Mutating a nanobody against small ribosomal subunit protein uS8

The starting design was a nanobody (VHH) of 119 residues, placed against a patch of loops and strands on small ribosomal subunit protein uS8. Every structure and outcome described here was computed, and binding was never measured.

Target sequence: MTMTDPIADFLTRLRNANSAYHDEVTLPHSKLKANIAEILKREGYISDYRTEDARVGKSLVVQLKYGPSRERSIAGLRRVSKPGLRVYAKSTNLPRVLGGLGVAIISTSSGLLTDRQAARQGVGGEVLAYVW

Starting nanobody: QVQLQESGGGLVQPGGSLRLSCAASGFTVSSYIMSWVRQAPGEGREWVSTIMAKSNNTYYADSVKGRFTIARDNVKNTLYLLMDSLKSDDTAVYYCARFDLDVFKYAYWGQGTQVTVSS

Folding the sequences together gives this model.
């Protein structure tokens, strides 16, 4: 199971679990995936995440979030920068997701930031994903 | 041919209410992410509210949450923005817009309707 784009795989697993109204999704852990999950939690798209030991390495477990009327907290996910076609944004032209409804996840020299956090710090970087 | 036409704007006192309408033709409103976006004089466009295509989930900017309500009427193929407790800061041209996931942008806009909140 060799991944050419582990972030795209992560987003696809989140999308599928969210569409099926699953409580949780489990996938192989990486620091990058955990950092994405932290942004998703802080921005209100997931309720929590945790790391668990697995037979080989560690697993990332993401606890999905739904409203009282079964509103999905994640309306959509899009992989932006890909290993075969990288996408970058300057600090002065960071993307706005649905006019500001959603967030862009930016990989910067200071770590992963939302588009707003990156703008406040005056940094640009690789646009990993849109979430809304 | 996709067209959006806003109406219902006008002059209103602070604390007043307005209902904006956006008549759509050339597509089915319920099949697309639809938004209201406003622009005050000399300022950039500010996202106000969105209603999702597949769910009826609604979203609001913090500045209008609790005062504005986005809705749609699928029979009339029309999007609405119900605005209550209007403030002078709500003065702007209000645009109805369709978000196209294929190009990931607001691809179609109406001409706008002026809302002026003044005592």
């Amino acid at each position: 199971m060799t991944m050419t784009d582990p972030i795209a795989d992560f987003l696809t697993r989140l999308r599928n679990a969210n569409s099926a109204y699953h409580d949780e999704v489990t996938l192989p852990h990486s620091k990058l995936k955990a950092n994405i999950a932290e942004i998703l939690k802080r921005e209100g798209y997931i309720s929590d995440y945790r790391t668990e030991d697995a037979r080989v390495g560690k697993s990332l477990v993401v606890q999905l979030k739904y409203g009282p009327s079964r509103e999905r907290s994640i309306a959509g996910l899009r992989r932006v920068s890909k290993p075969g076609l990288r996408v970058y944004a300057k600090s002065t032209n960071l993307p706005r997701v649905l006019g500001g409804l959603g967030v862009a996840i930016i990989s910067t020299s200071s770590g992963l930031l939302t588009d707003r956090q990156a703008a406040r710090q005056g940094v640009g970087g690789e646009v990993l994903a849109y979430v809304w | 041919q996709v067209q959006l036409q806003e109406s219902g704007g006008g002059l209103v006192q602070p604390g007043g209410s307005l209902r904006l309408s956006c008549a759509a033709s050339g597509f089915t409103v319920s099949s697309y992410i639809m938004s209201w976006v406003r622009q005050a004089p000399g300022e950039g466009r500010e996202w106000v509210s969105t209603i999702m295509a597949k769910s009826n989930n609604t979203y609001y900017a913090d500045s209008v949450k609790g005062r504005f309500t986005i809705a749609r009427d699928n029979v009339k193929n029309t999007l609405y923005l119900l605005m209550d407790s209007l403030k002078s800061d709500d003065t702007a041209v209000y645009y109805c817009a369709r978000f196209d996931l294929d190009v990931f942008k607001y691809a179609y806009w109406g001409q706008g309707t002026q809302v002026t909140v003044s005592s």

Residues are numbered sequentially along each chain, without an antibody scheme. In the starting model, binder Ile33 of CDR1 and Phe99 and Tyr106 of CDR3 gathered around target Leu98, with Tyr106 also hydrogen bonding to its backbone. Two more CDR3 residues, Leu101 and Phe104, met the target near Arg78 and Trp132. Binder Trp47 of the framework and Thr50 and Tyr59 of CDR2 rested on the target's own Leu101, while Met52 of CDR2 touched target Ala75.

Round 1 changed binder Phe104 to Ile, and the variant was predicted to bind far worse than the starting design. The phenyl ring had lain against target Arg78, Val97, Tyr130 and Trp132, whereas the mutant could not be placed reliably. A shorter, branched side chain probably could not span those four residues. The starting design remained the incumbent.

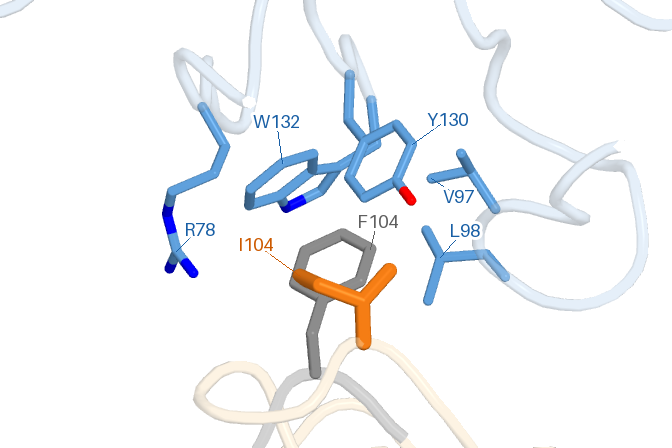
Binder Phe104 (gray) to Ile (orange), with target Arg78, Val97, Leu98, Tyr130 and Trp132 in blue. Each close-up shows one of several predicted models, with close polar atoms joined by dashes; the description keeps to bonds found in a majority of the models.

In round 2, binder Tyr59 to Val was expected to hurt badly and was dropped. Tyrosine had reached from CDR2 to target Leu101, and with valine the complex had no dependable arrangement. Valine is hydrophobic but short, so lost reach was a plausible cause.

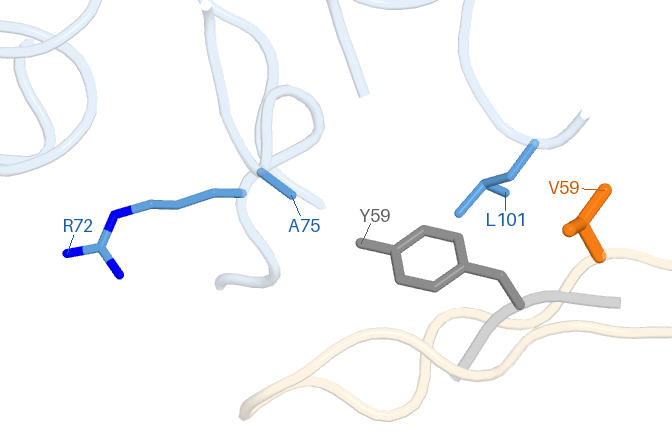
Binder Tyr59 to Val, near target Arg72, Ala75 and Leu101.

Round 3 tried binder Tyr106 to Pro, with much worse predicted binding. The tyrosine had both leaned on target Leu98 and hydrogen bonded to its backbone. Proline cannot donate that bond and may also have distorted CDR3, though the mutant's placement was too uncertain to tell. The incumbent stood.

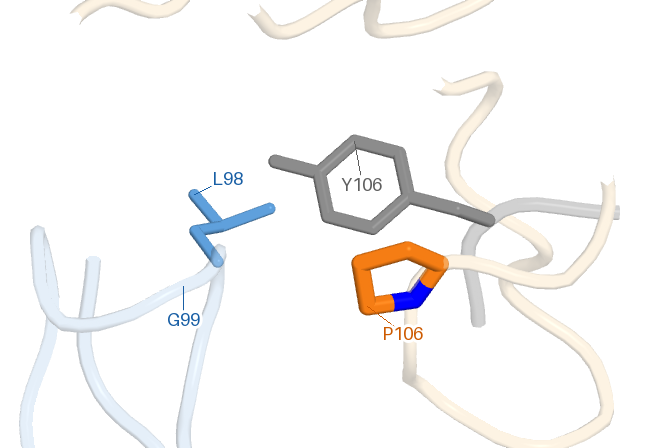
Binder Tyr106 to Pro, beside target Leu98 and Gly99.

Binder Phe104 to Tyr, in round 4, was expected to hurt severely and was rejected. It added only a hydroxyl to the ring lying among target Arg78, Val97, Tyr130 and Trp132, yet no trustworthy pose emerged. Together with round 1, this suggested a snug site suited to a flat ring with a nonpolar tip.

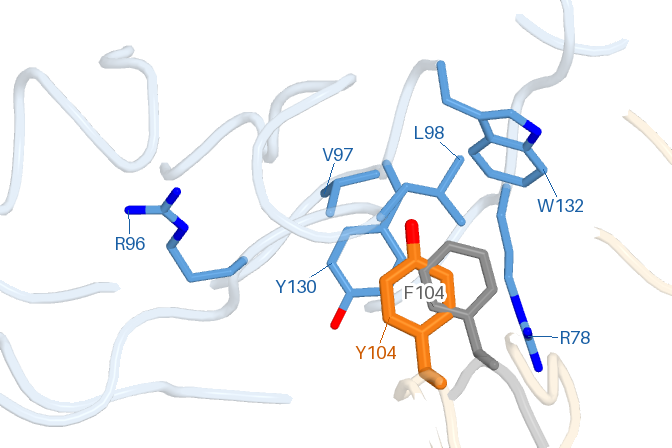
Binder Phe104 to Tyr, among target Arg78, Val97, Tyr130 and Trp132.

Round 5 took binder Tyr106 to Arg, which was predicted to bind far worse than the incumbent. No clear binding mode replaced the old contacts with target Leu98. Arginine can donate hydrogen bonds, but a flexible, charged chain was probably a poor substitute for a ring against leucine.

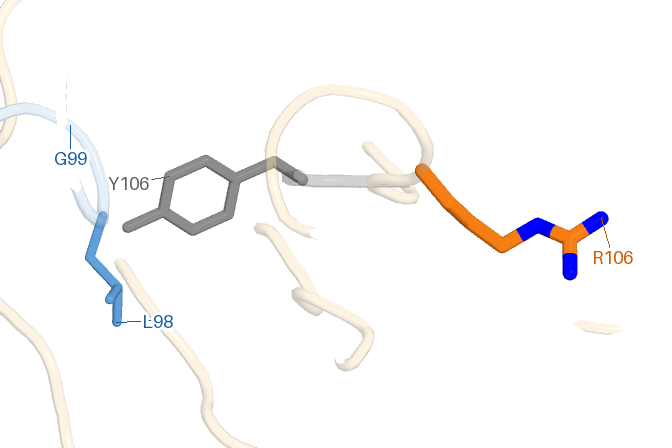
Binder Tyr106 to Arg, laid onto the earlier design's pose beside target Leu98 and Gly99.

For round 6, binder Phe99 to Ile brought a large drop in predicted binding and was set aside. Phe99 had pressed against target Leu98, and the variant's position on the target was unresolved. Hydrophobic character alone was apparently not enough at this CDR3 site.

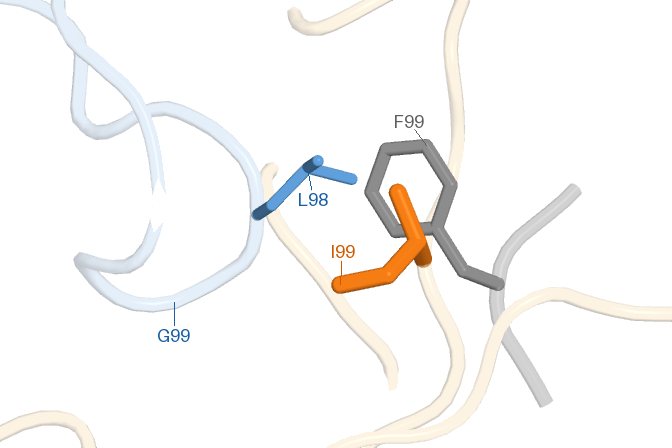
Binder Phe99 to Ile, with target Leu98 and Gly99.

Round 7 changed binder Ile33 to Leu in CDR1, a mutation expected to hurt greatly. Leucine still touched target Leu98, as isoleucine had, and binder Phe104 even gained a contact with that residue. The contacts did not explain the loss. Ile33 was retained.

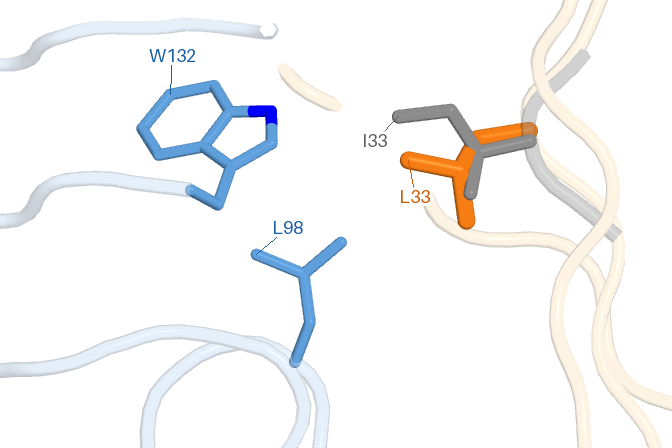
Binder Ile33 to Leu, near target Leu98 and Trp132.

In round 8, binder Leu101 to Tyr was predicted to bind worse and was not kept. Both versions made a backbone hydrogen bond to target Arg78 and lay against target Trp132. The larger ring thus found no new partner, though the unchanged contacts left the penalty unexplained.

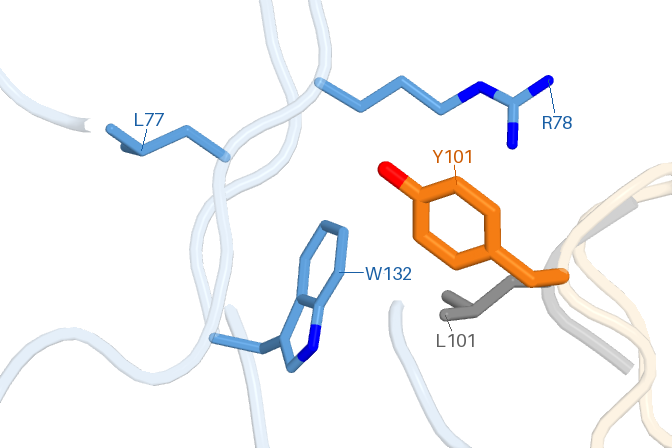
Binder Leu101 to Tyr, beside target Leu77, Arg78 and Trp132.

Round 9 tested binder Tyr106 to Ile, and predicted binding fell far below the incumbent's. The mutant had no reliable pose. Isoleucine could in principle pack against target Leu98, but like proline and arginine it lacks the pairing of ring and hydroxyl that seemed to suit this spot.

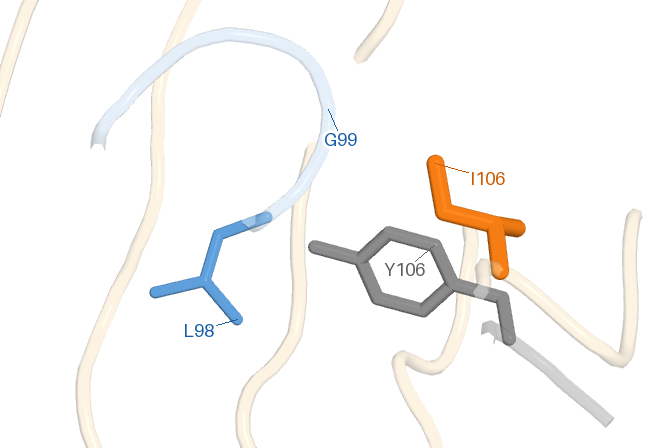
Binder Tyr106 to Ile, with target Leu98 and Gly99.

Binder Phe99 to Leu followed in round 10 and was expected to hurt heavily, so Phe99 stayed. The variant could not be positioned with any certainty. Two aliphatic residues of different shape had now fared alike, hinting that the contact with target Leu98 needed a broad aromatic face.

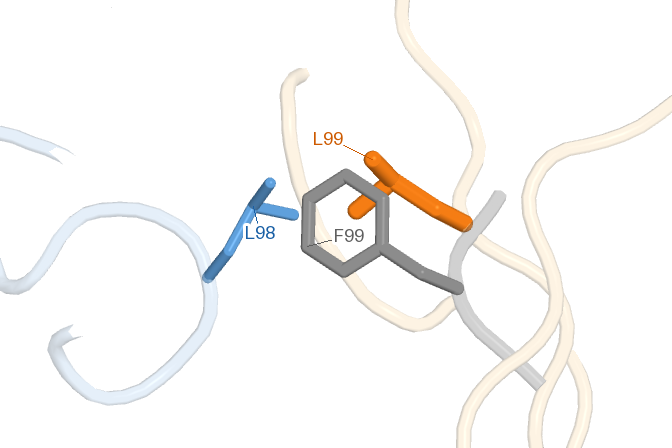
Binder Phe99 to Leu, next to target Leu98.

Round 11 changed binder Phe99 to Trp, which was predicted to bind worse, though less drastically than the aliphatic variants. Tryptophan kept the contact with target Leu98 and added target Val97, but binder Ile33 lost its packing against Leu98. An aromatic ring seemed to preserve the pose, while the extra bulk may have displaced a neighbor. The starting design was still the incumbent.

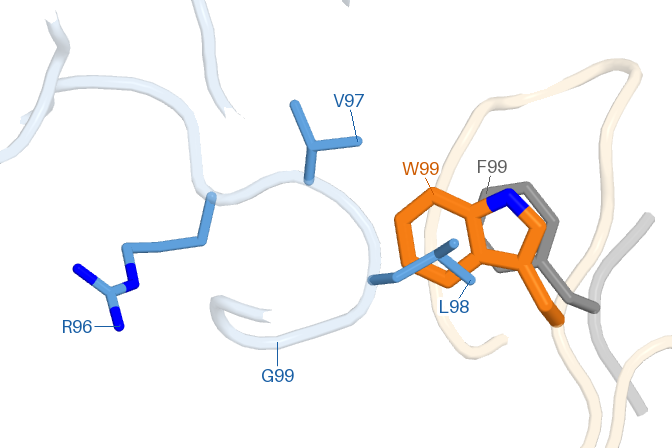
Binder Phe99 to Trp, along target Arg96, Val97, Leu98 and Gly99.

In round 12, binder Thr50 to Phe was expected to help. Threonine had touched only target Leu101, whereas phenylalanine also reached target Ala75, Leu98 and Trp132. Nearby, binder Trp47 gained target Leu98 and binder Ile33 eased away from it. Binder Tyr59 traded target Leu101 for Ala75 and a hydrogen bond to the backbone of target Arg72. The new ring probably filled a hydrophobic space that threonine had left open. This variant became the incumbent.

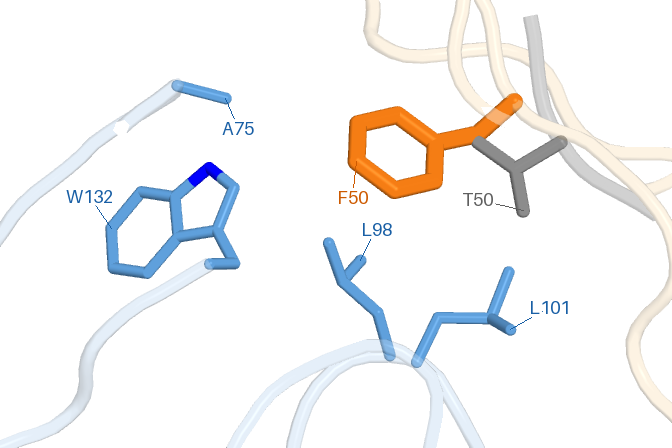
Binder Thr50 to Phe, among target Ala75, Leu98, Leu101 and Trp132.

Round 13 took binder Phe50 to Arg, giving a design predicted to bind far worse than the new incumbent. The ring's four partners had all been nonpolar, and no convincing complex formed with arginine. Burying a charge among them was likely costly, so Phe50 was kept.

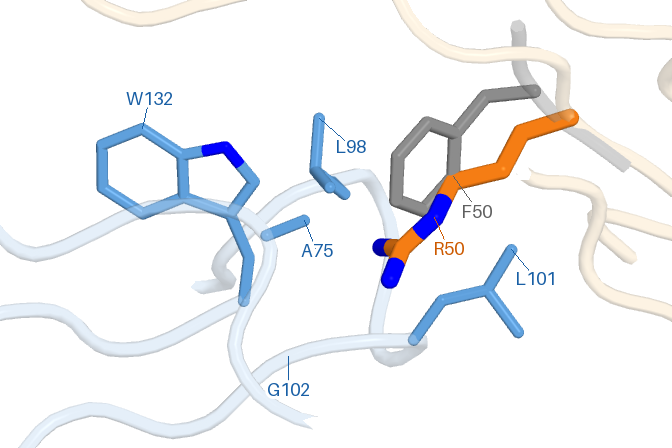
Binder Phe50 to Arg, with target Ala75, Leu98, Leu101 and Trp132.

Binder Ile33 to Trp, in round 14, was expected to hurt sharply and was discarded. In the incumbent, Ile33 only grazed target Leu98 and Trp132, and tryptophan left the pose in doubt. Light contact apparently did not mean spare room for a large ring.

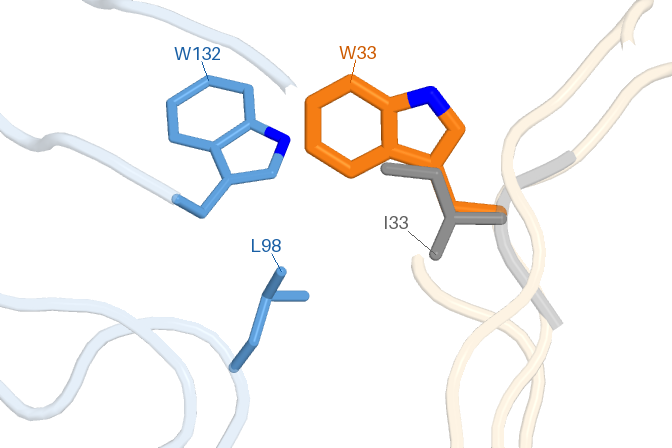
Binder Ile33 to Trp, laid onto the earlier design's pose near target Leu98 and Trp132.

Round 15 repeated binder Leu101 to Tyr, now alongside Phe50, and predicted binding was far worse than the incumbent's. Tyrosine kept the backbone hydrogen bond to target Arg78 and the contact with target Trp132, and it added packing against Arg78. Those contacts again gave no reason for the decline. Leucine, preferred in both backgrounds, stayed.

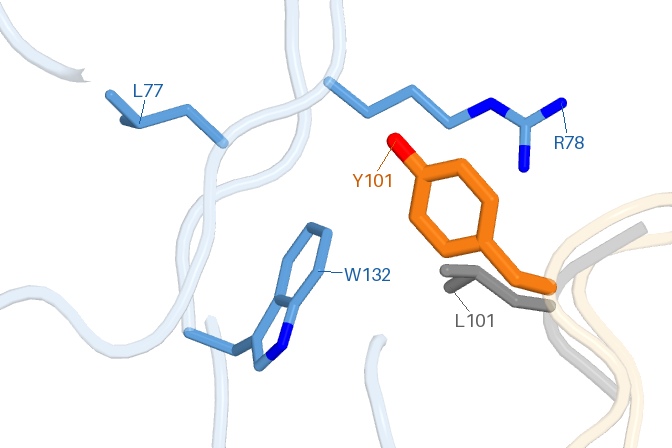
Binder Leu101 to Tyr, shown with target Leu77, Arg78 and Trp132.

Round 16 changed binder Met52 to Val, and the variant was predicted to bind better. Methionine had rested on target Ala75, which valine only brushed, so added contact did not account for the gain. A compact, less flexible side chain may have fitted CDR2 more easily near Phe50. The mutation was carried forward.

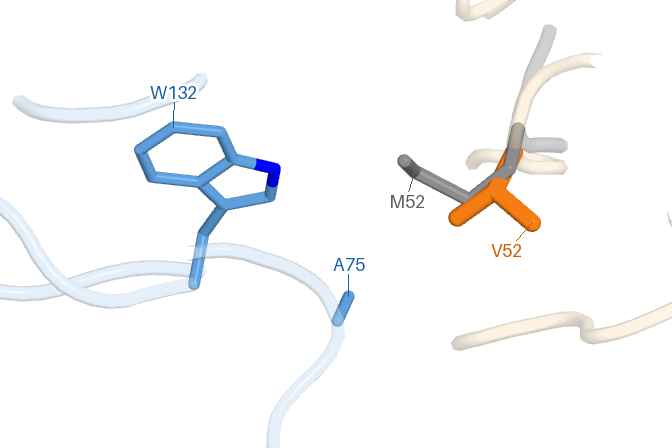
Binder Met52 to Val, near target Ala75 and Trp132.

The best design overall combined Thr50 to Phe with Met52 to Val. It was predicted to bind better than the start, and its interface was modelled with confidence.

Final nanobody: QVQLQESGGGLVQPGGSLRLSCAASGFTVSSYIMSWVRQAPGEGREWVSFIVAKSNNTYYADSVKGRFTIARDNVKNTLYLLMDSLKSDDTAVYYCARFDLDVFKYAYWGQGTQVTVSS

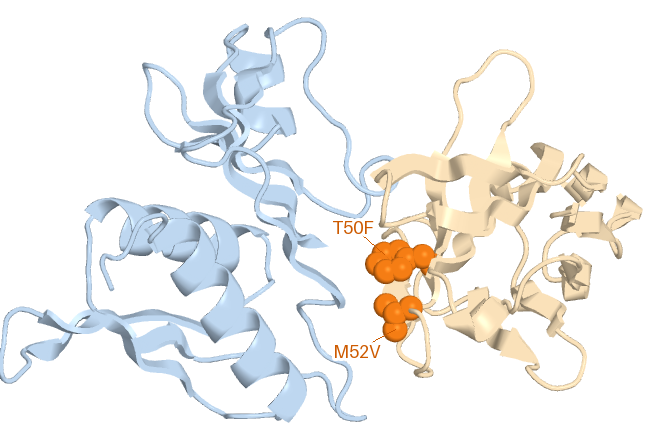
The final complex, with the target in pale blue, the binder in pale orange and binder Phe50 and Val52 as orange spheres.

The predictions favored a binder that covered the hydrophobic surface around target Leu98 and Trp132 with closely fitted rings. In the final model, binder Phe50 bridged those two residues and target Ala75 and Leu101, while binder Trp47, Phe99 and Tyr106 also surrounded target Leu98. Binder Phe104 met target Val97, Tyr130 and Trp132. Two hydrogen bonds accompanied the packing, from binder Tyr59 to the backbone of target Arg72 and between the backbone of binder Leu101 and target Arg78. The original hydrogen bond from Tyr106 was absent, so its ring may have mattered more than its hydroxyl.

Among the residues tried on the binder, the predictions favored phenylalanine at 50, 99 and 104, tyrosine at 59 and 106, and the smaller aliphatic Ile33, Val52 and Leu101 around them. They argued against replacing the interface rings with aliphatic residues, placing arginine at 50 or 106, or adding bulk at 33, 99 or 101. Even an extra hydroxyl at 104 or a shifted methyl branch at 33 was expected to hurt greatly, so exact shape appeared to matter as much as hydrophobicity.